# Varying a nanobody against a TusA family sulfurtransferase

The target was a TusA family sulfurtransferase from Pseudomonadota. The nanobody's modelled site lay mostly along the target's strands, with a helix and a loop near the N-terminus alongside.

Target sequence: MSRRPPSSDDPPAPSGADSPASVEVDQTLDVRSLMCPMPVLKAKVALADLAAGQVLRVLATDPHSVADFEAFCDKTGHELLSSRQNDDVFEFILRRHA

Starting nanobody: QVQLVESGGGVVQPGRSLRLSCAASGFEFIYVLSGWYRQAPGKQRELVASIFGIKGRTNYADSVKGRFTISRDNSKNTMYLQMNSLKPEDTAVYYCATYIFDRSRNRLELHWGQGTQVTVSS

Co-folded model of the target and the binder:
Amino acid sequence: MSRRPPSSDDPPAPSGADSPASVEVDQTLDVRSLMCPMPVLKAKVALADLAAGQVLRVLATDPHSVADFEAFCDKTGHELLSSRQNDDVFEFILRRHA
Amino acid sequence: QVQLVESGGGVVQPGRSLRLSCAASGFEFIYVLSGWYRQAPGKQRELVASIFGIKGRTNYADSVKGRFTISRDNSKNTMYLQMNSLKPEDTAVYYCATYIFDRSRNRLELHWGQGTQVTVSS
């Protein structure tokens, strides 16, 4: 099927803000070549410019960023939705808490 | 290429236990936010439990806290839902789901398995 709108036979999209079917990235922050603590500090600034529930994508090259972004989200309550590596680039997707 | 295959559903009496499994391919659970959802007849699908990250941070719906446990086995790339003290209101189709980033659309998309039926009847 080329296009499939929701119907009574299909599983509906999750209700509520916690689990939307599709989440747009509102901003991409490029902090490649920066070292700890700069990627997290710049992400904190970028998140402050976003509204609650909005999504930040971060691109980093410092491998310390993996642990740093997990700790940052754990401490702040921001939701870490994805933490992936592609070659030498680490990609984090964060949702600003309410 | 992303595949999620649920298993472990069935018909049980109230108070009994079931363990659901979700085997994944095309991605690894450790890197994404994943979870179990359920849809009861005539109701909207709701989040039951979620798990994310290397530390495996979890979240639960209030209706299942203390009875259900989400977990995963990273070596088998499999996510689990242990369901204890089952109640008739837990009757639903249970789905595993995960967010996958689509670079071409710049969006996280929620991908679903086929679902497995859990029926709790007296």

All structures and binding effects here were computed, not measured. Numbering runs sequentially along each chain rather than following an antibody scheme.

At the start, the binder's CDR1 made backbone hydrogen bonds with target Leu81 and Ser83, and CDR3 did likewise with target Ala21, Val23 and Val25. CDR2 spanned target Leu80 and Leu81 and the helix carrying Glu70 and Asp74. Every mutation below was in the binder.

## Lys55→His and Leu110→Val

Compared with the starting design, Lys55→His and Leu110→Val produced roughly equivalent predicted binding. Leu110 had rested against target Pro14 and Ala21. In a shifted pose, valine met target Pro20 and Ala21 instead, while His55 only grazed target Glu70. Contacts were rearranged without evident benefit, and neither mutation was kept.

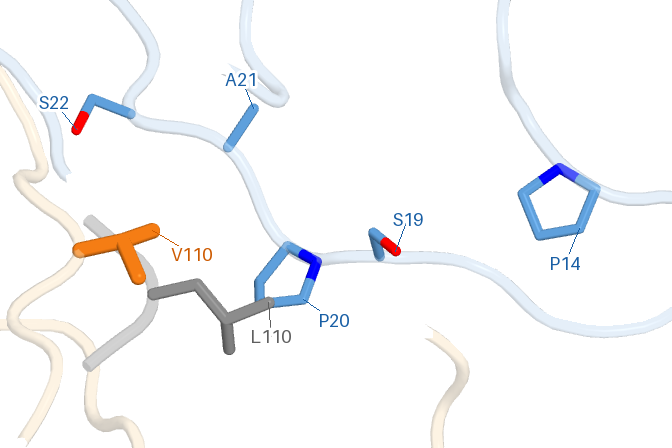
Leu110→Val near target Pro14, Pro20 and Ala21, with the old side chain gray, the new one orange and target residues blue. Only one of the repeated predictions is pictured each time, with dashes for its possible hydrogen bonds; a bond that most other predictions lack is treated as absent in the text.

## Tyr31→His and Phe52→Met

With Tyr31→His and Phe52→Met, the modelled complex seemed far more tightly bound. His31 kept the backbone bond to target Ser83 and added contacts with Ser82 and Arg84. Phe52 had covered target Leu80 and Leu81, whereas methionine also reached Ser82 and Ser83, perhaps because its flexible chain could follow the strand. Either mutation could have driven the gain, and both were carried forward.

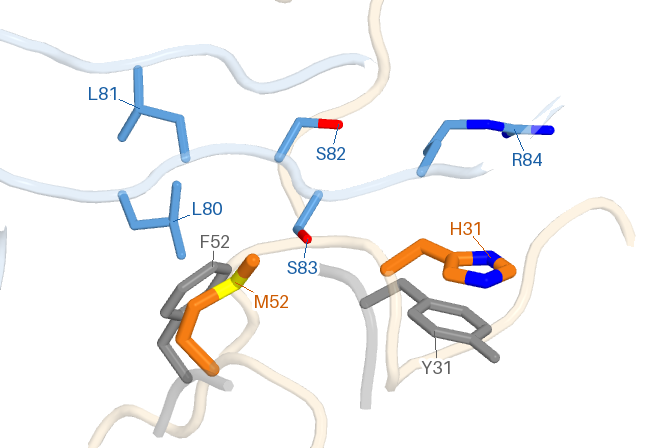
Tyr31→His and Phe52→Met beside target Leu80 through Arg84.

## Leu108→Val

In the Leu108→Val mutant, predicted recognition of the target was far better. Valine retained the backbone bond to target Val23 and contact with Leu81, though not with Ile93. The pose shifted, and binder Tyr99 gained a hydrogen bond to target Arg95, as did binder Arg107 to the backbone of target Ser22. The compact, strand-favoring valine may have helped CDR3 settle. It was kept.

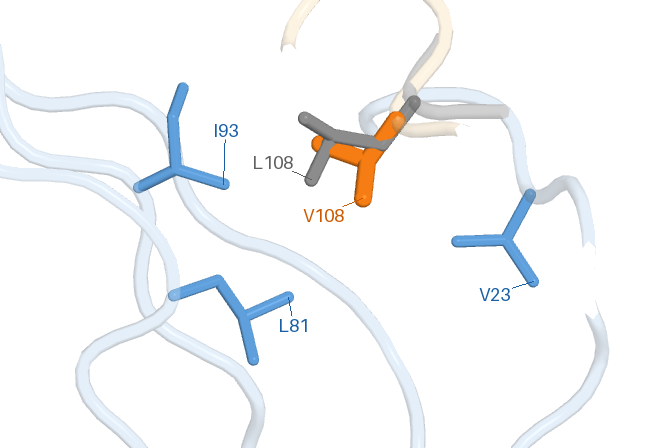
Leu108→Val with target Val23, Leu81 and Ile93.

## Arg57→Gln and Phe101→Leu

As a result of Arg57→Gln and Phe101→Leu, predicted affinity decreased. Binder Arg57's salt bridge with target Asp74 became a hydrogen bond. Phe101 had lain against target Val25, Arg57, Glu91 and Ile93, but leucine reached only Ile93. Losing either the charge or the broad ring could explain the decline, and the pair was dropped.

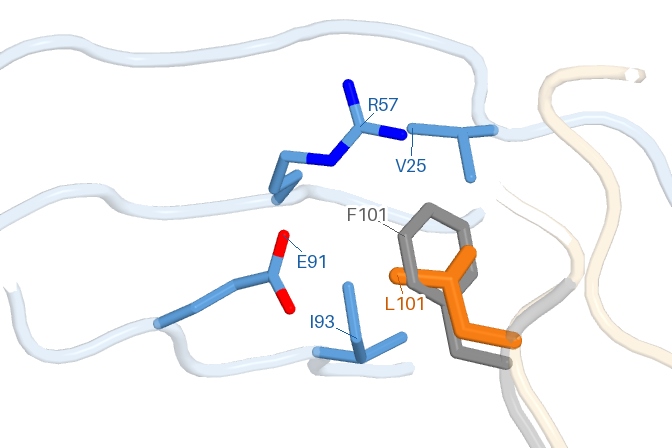
Phe101→Leu with target Val25, Arg57, Glu91 and Ile93.

## Arg107→Lys

For Arg107→Lys, binding was expected to stay about level with the best design so far. Lysine lost arginine's hydrogen bonds to target Ser22 but still lay along Val23 and Glu24. A long, positive side chain beside that glutamate may have been sufficient. Arginine stayed.

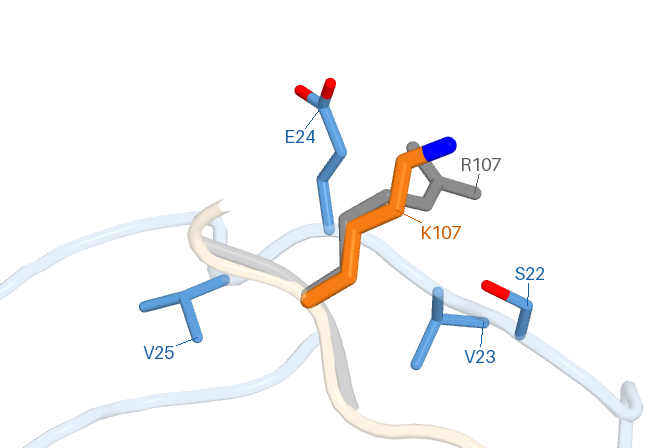
Arg107→Lys along target Ser22 through Val25.

## Val32→His and Arg103→Ser

Val32→His and Arg103→Ser likely made the nanobody a tighter binder, according to the prediction. Val32 had only brushed target Leu81 and Ser82, whereas histidine leaned on Arg84. Ser103 made no lasting contact, giving up a salt bridge with target Glu91 but also removing a positive charge near target Arg57 and Arg84. New packing, reduced repulsion or both may have helped. The pair was carried forward.

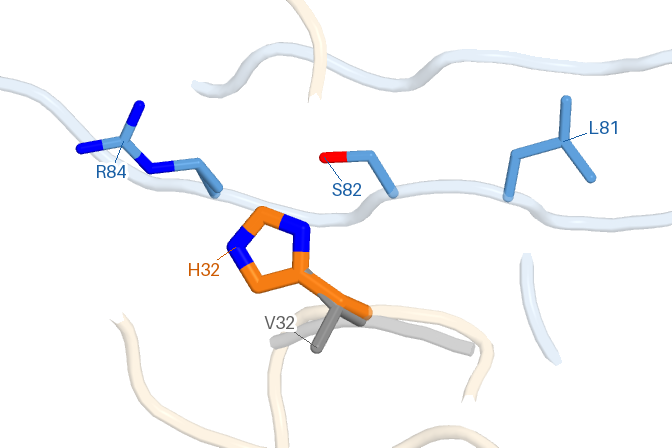
Val32→His near target Leu81, Ser82 and Arg84.

## His32→Leu and Phe101→His

Compared with the best design so far, His32→Leu and Phe101→His produced far looser predicted binding. Leu32 still touched target Arg84 and added Ser82. His101 hydrogen-bonded to target Glu91 but lost Val25 and Arg57. Binder Val108, which by now nestled against target Val55, Leu81 and Ile93, lost that packing too. A smaller, polar ring may have suited this largely hydrophobic patch poorly. Neither mutation was kept.

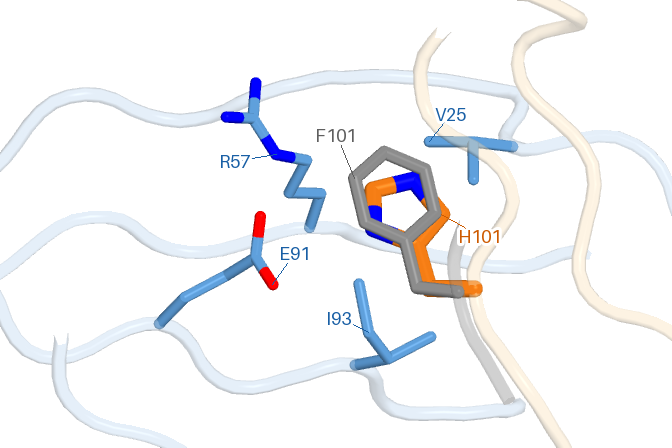
Phe101→His with target Val25, Arg57, Glu91 and Ile93, the old binder overlaid on the new pose.

## Met52→Ile and Arg107→Asn

With Met52→Ile and Arg107→Asn, the modelled complex seemed far more loosely bound. Isoleucine touched target Leu80 but no longer Ser82. Asparagine stayed against target Ser22 but lost the hydrogen bonds there, along with the packing on Val23 and Glu24. Shorter reach at either position may have been responsible, and both were discarded.

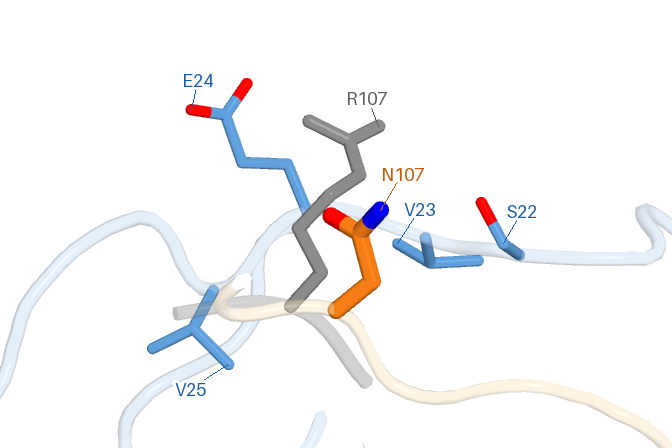
Arg107→Asn along target Ser22 through Val25.

## Met52→Thr and Lys55→Gly

In the Met52→Thr and Lys55→Gly mutant, predicted recognition was far poorer. Small, polar threonine held neither of methionine's partners, target Leu80 and Ser82. Binder positions 54 and 55 also lost their backbone hydrogen bonds to target Glu70, possibly because glycine loosened CDR2. The pair was dropped.

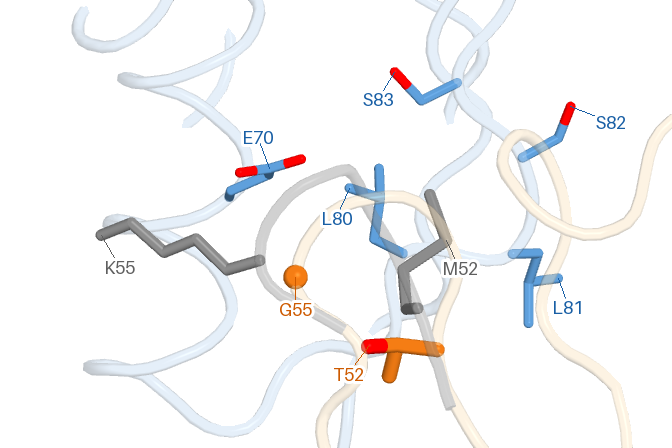
Met52→Thr and Lys55→Gly near target Glu70, Leu80 and Ser82.

## Leu33→Ile and His111→Tyr

As a result of Leu33→Ile and His111→Tyr, computed affinity decreased. Ile33 preserved the contacts with target Leu81 and added Glu79. His111 had skimmed target Pro20, while tyrosine reached Arg3, Arg4 and Pro5. However, the pose shifted, separating binder Tyr99 from target Leu81 and Arg95, and binder Val108 from target Val55. Those central losses may have outweighed the peripheral gains. Neither mutation was kept.

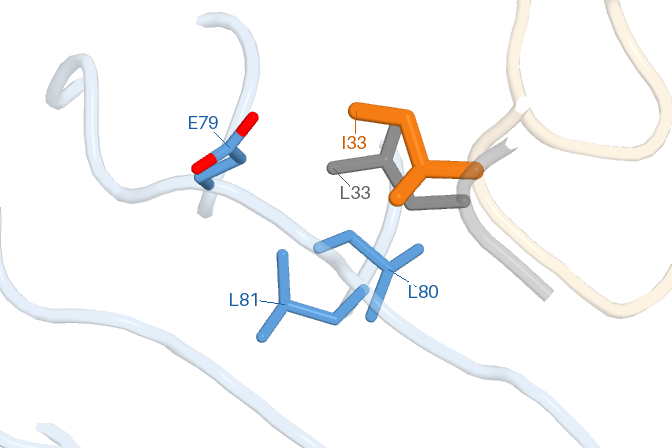
Leu33→Ile beside target Glu79, Leu80 and Leu81.

## Met52→Arg and Phe101→Tyr

For Met52→Arg with Phe101→Tyr, binding was expected to decrease relative to the best design so far. Tyrosine kept the same partners as phenylalanine. Arg52 formed a salt bridge with target Asp74 but left Ser82, and in the shifted pose binder Lys55 lost its bond to target Glu70. This hints at a poorer CDR2 fit, although a cost from tyrosine's hydroxyl cannot be excluded. Both were set aside.

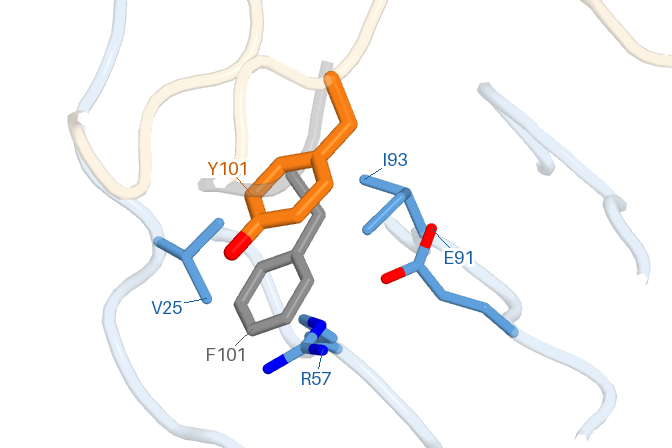
Phe101→Tyr with target Val25, Arg57, Glu91 and Ile93.

## His31→Phe and Phe101→Leu

His31→Phe and Phe101→Leu were predicted to make the nanobody a looser binder. Phe31 retained the backbone pairing with target Ser83 but lacked histidine's additional hydrogen bond. Leu101 again touched only target Ile93. That repeated loss suggested the ring at 101 mattered, though leucine was never tried there alone. The pair was dropped.

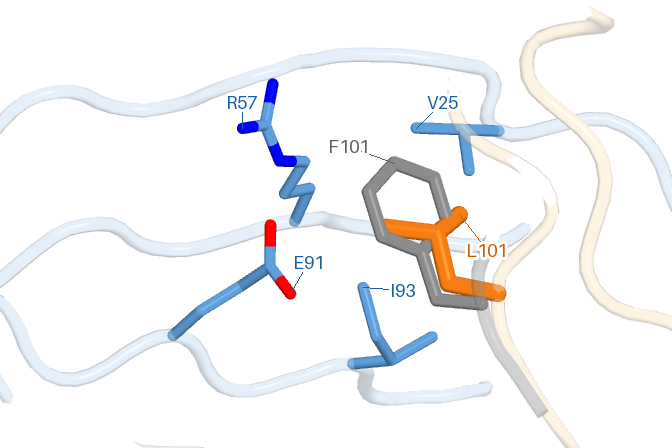
Phe101→Leu with target Val25, Arg57, Glu91 and Ile93, the old binder overlaid on the new pose.

## His32→Val and Val108→Phe

Compared with the best design so far, His32→Val and Val108→Phe produced far looser predicted binding. The mutant could not be placed reliably on the target, so its contacts offer no explanation. Valine had been tolerated at 32 earlier, which casts suspicion on Phe108, perhaps too bulky to fit against target Val55, Leu81 and Ile93. Neither was kept.

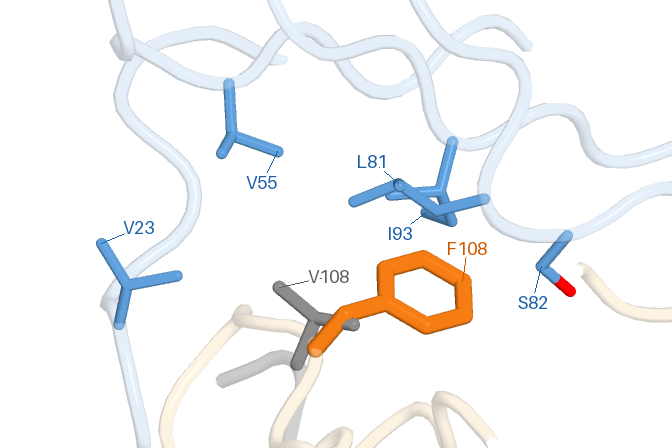
Val108→Phe near target Val23, Val55, Leu81 and Ile93, the mutant overlaid on the earlier design's pose.

## Lys55→Asn

With Lys55→Asn, the modelled complex seemed about as tightly bound. In a shifted pose, asparagine kept the backbone bond to target Glu70 and added hydrogen bonds to Glu70 and Asp74. These may have done little more than replace bonds to water. Lysine stayed.

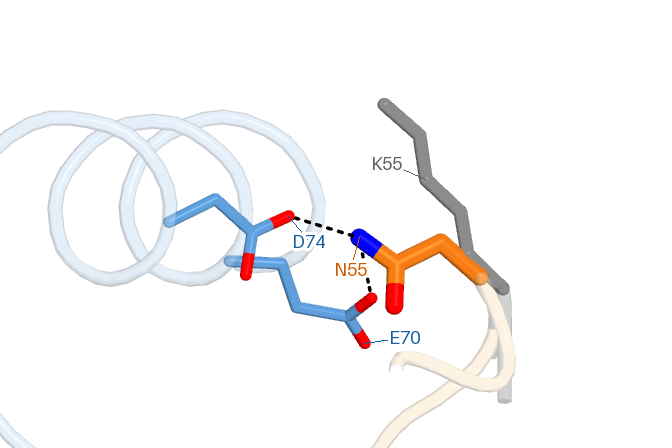
Lys55→Asn beside target Glu70 and Asp74.

## Arg107→Asn and Val108→Thr

In the Arg107→Asn and Val108→Thr mutant, predicted recognition was far poorer. Asn107 hydrogen-bonded to target Ser22 but lost Val23 and Glu24. Thr108 retained its backbone bond to target Val23 yet no longer pressed against Val55, Leu81 or Ile93. Threonine resembles valine in shape, so its hydroxyl may have been unwelcome among those hydrophobic residues, but Asn107 could share the blame. Both were discarded.

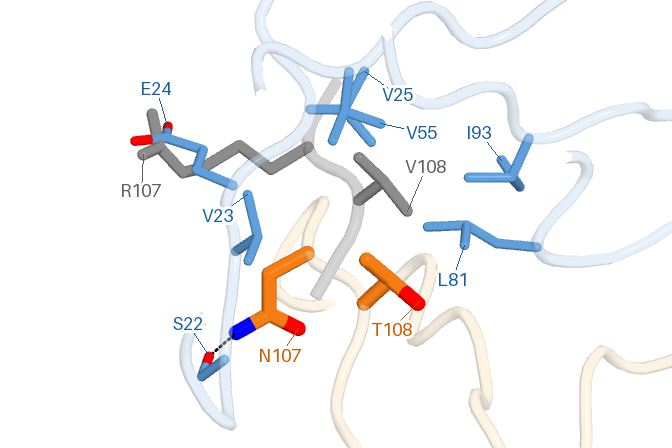
Arg107→Asn and Val108→Thr with target Ser22 through Val25, Val55, Leu81 and Ile93.

## Asn106→Phe and Arg107→Phe

As a result of Asn106→Phe and Arg107→Phe, predicted affinity decreased. Phe106 kept the backbone pairing with target Val25 and lay against Val25 and Arg57, but lost asparagine's extra hydrogen bond. Phe107 lost the hydrogen bonds to target Ser22 and contact with Val23. Aromatic bulk apparently did not make up for the polar groups and charge removed. Neither was kept.

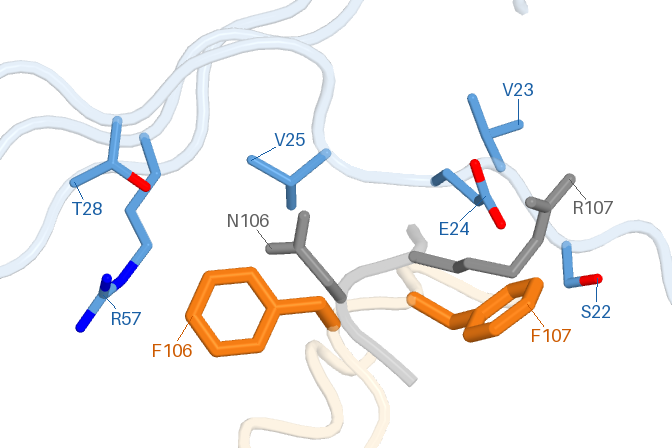
Asn106→Phe and Arg107→Phe near target Ser22 through Val25, Thr28 and Arg57.

## The best design

The best design overall carried Tyr31→His, Val32→His, Phe52→Met, Arg103→Ser and Leu108→Val. It was predicted to bind far better than the start, with a confidently modelled interface.

Final sequence: QVQLVESGGGVVQPGRSLRLSCAASGFEFIHHLSGWYRQAPGKQRELVASIMGIKGRTNYADSVKGRFTISRDNSKNTMYLQMNSLKPEDTAVYYCATYIFDSSRNRVELHWGQGTQVTVSS

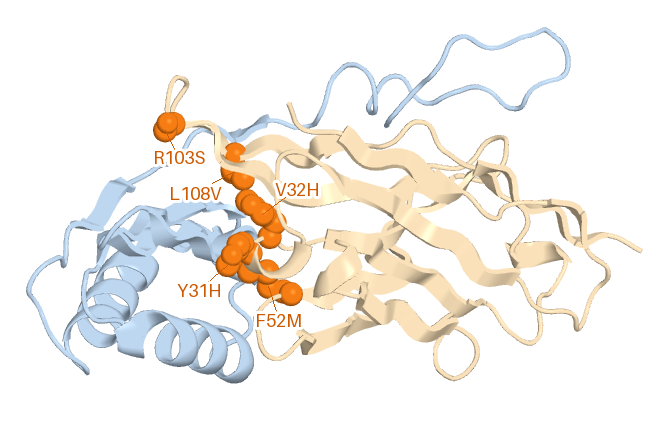
The whole final complex, with the target pale blue, the binder pale orange and side chains that differ from the start as orange spheres.

## What this target wants from a binder

The predictions favored backbone pairing along two stretches: binder positions 31 and 33 with target Ser83 and Leu81, and binder positions 106, 108 and 110 with target Val25, Val23 and Ala21. The clearest side-chain preference was for compact, hydrophobic valine at binder 108, facing target Val55, Leu81 and Ile93. Leucine fared far worse there, as did pairs containing phenylalanine or threonine.

The other preferences rested largely on paired mutations and are less certain. In the binder, the predictions favored phenylalanine at 101 across target Val25, Arg57, Glu91 and Ile93, flexible methionine at 52 against target Leu80 and Ser82, and long, positive arginine or lysine at 107 beside target Glu24. They also favored histidines at binder 31 and 32, a small neutral residue at 103, and keeping binder Arg57 opposite target Asp74. Binder position 55 accepted lysine or asparagine about equally.

The changes to avoid, on these predictions, were shorter or charged side chains at binder 52, smaller or more polar ones at 101, asparagine or phenylalanine at 107, and bulk or polarity at 108. Extra peripheral contacts seemed a poor trade for packing at the center of the site.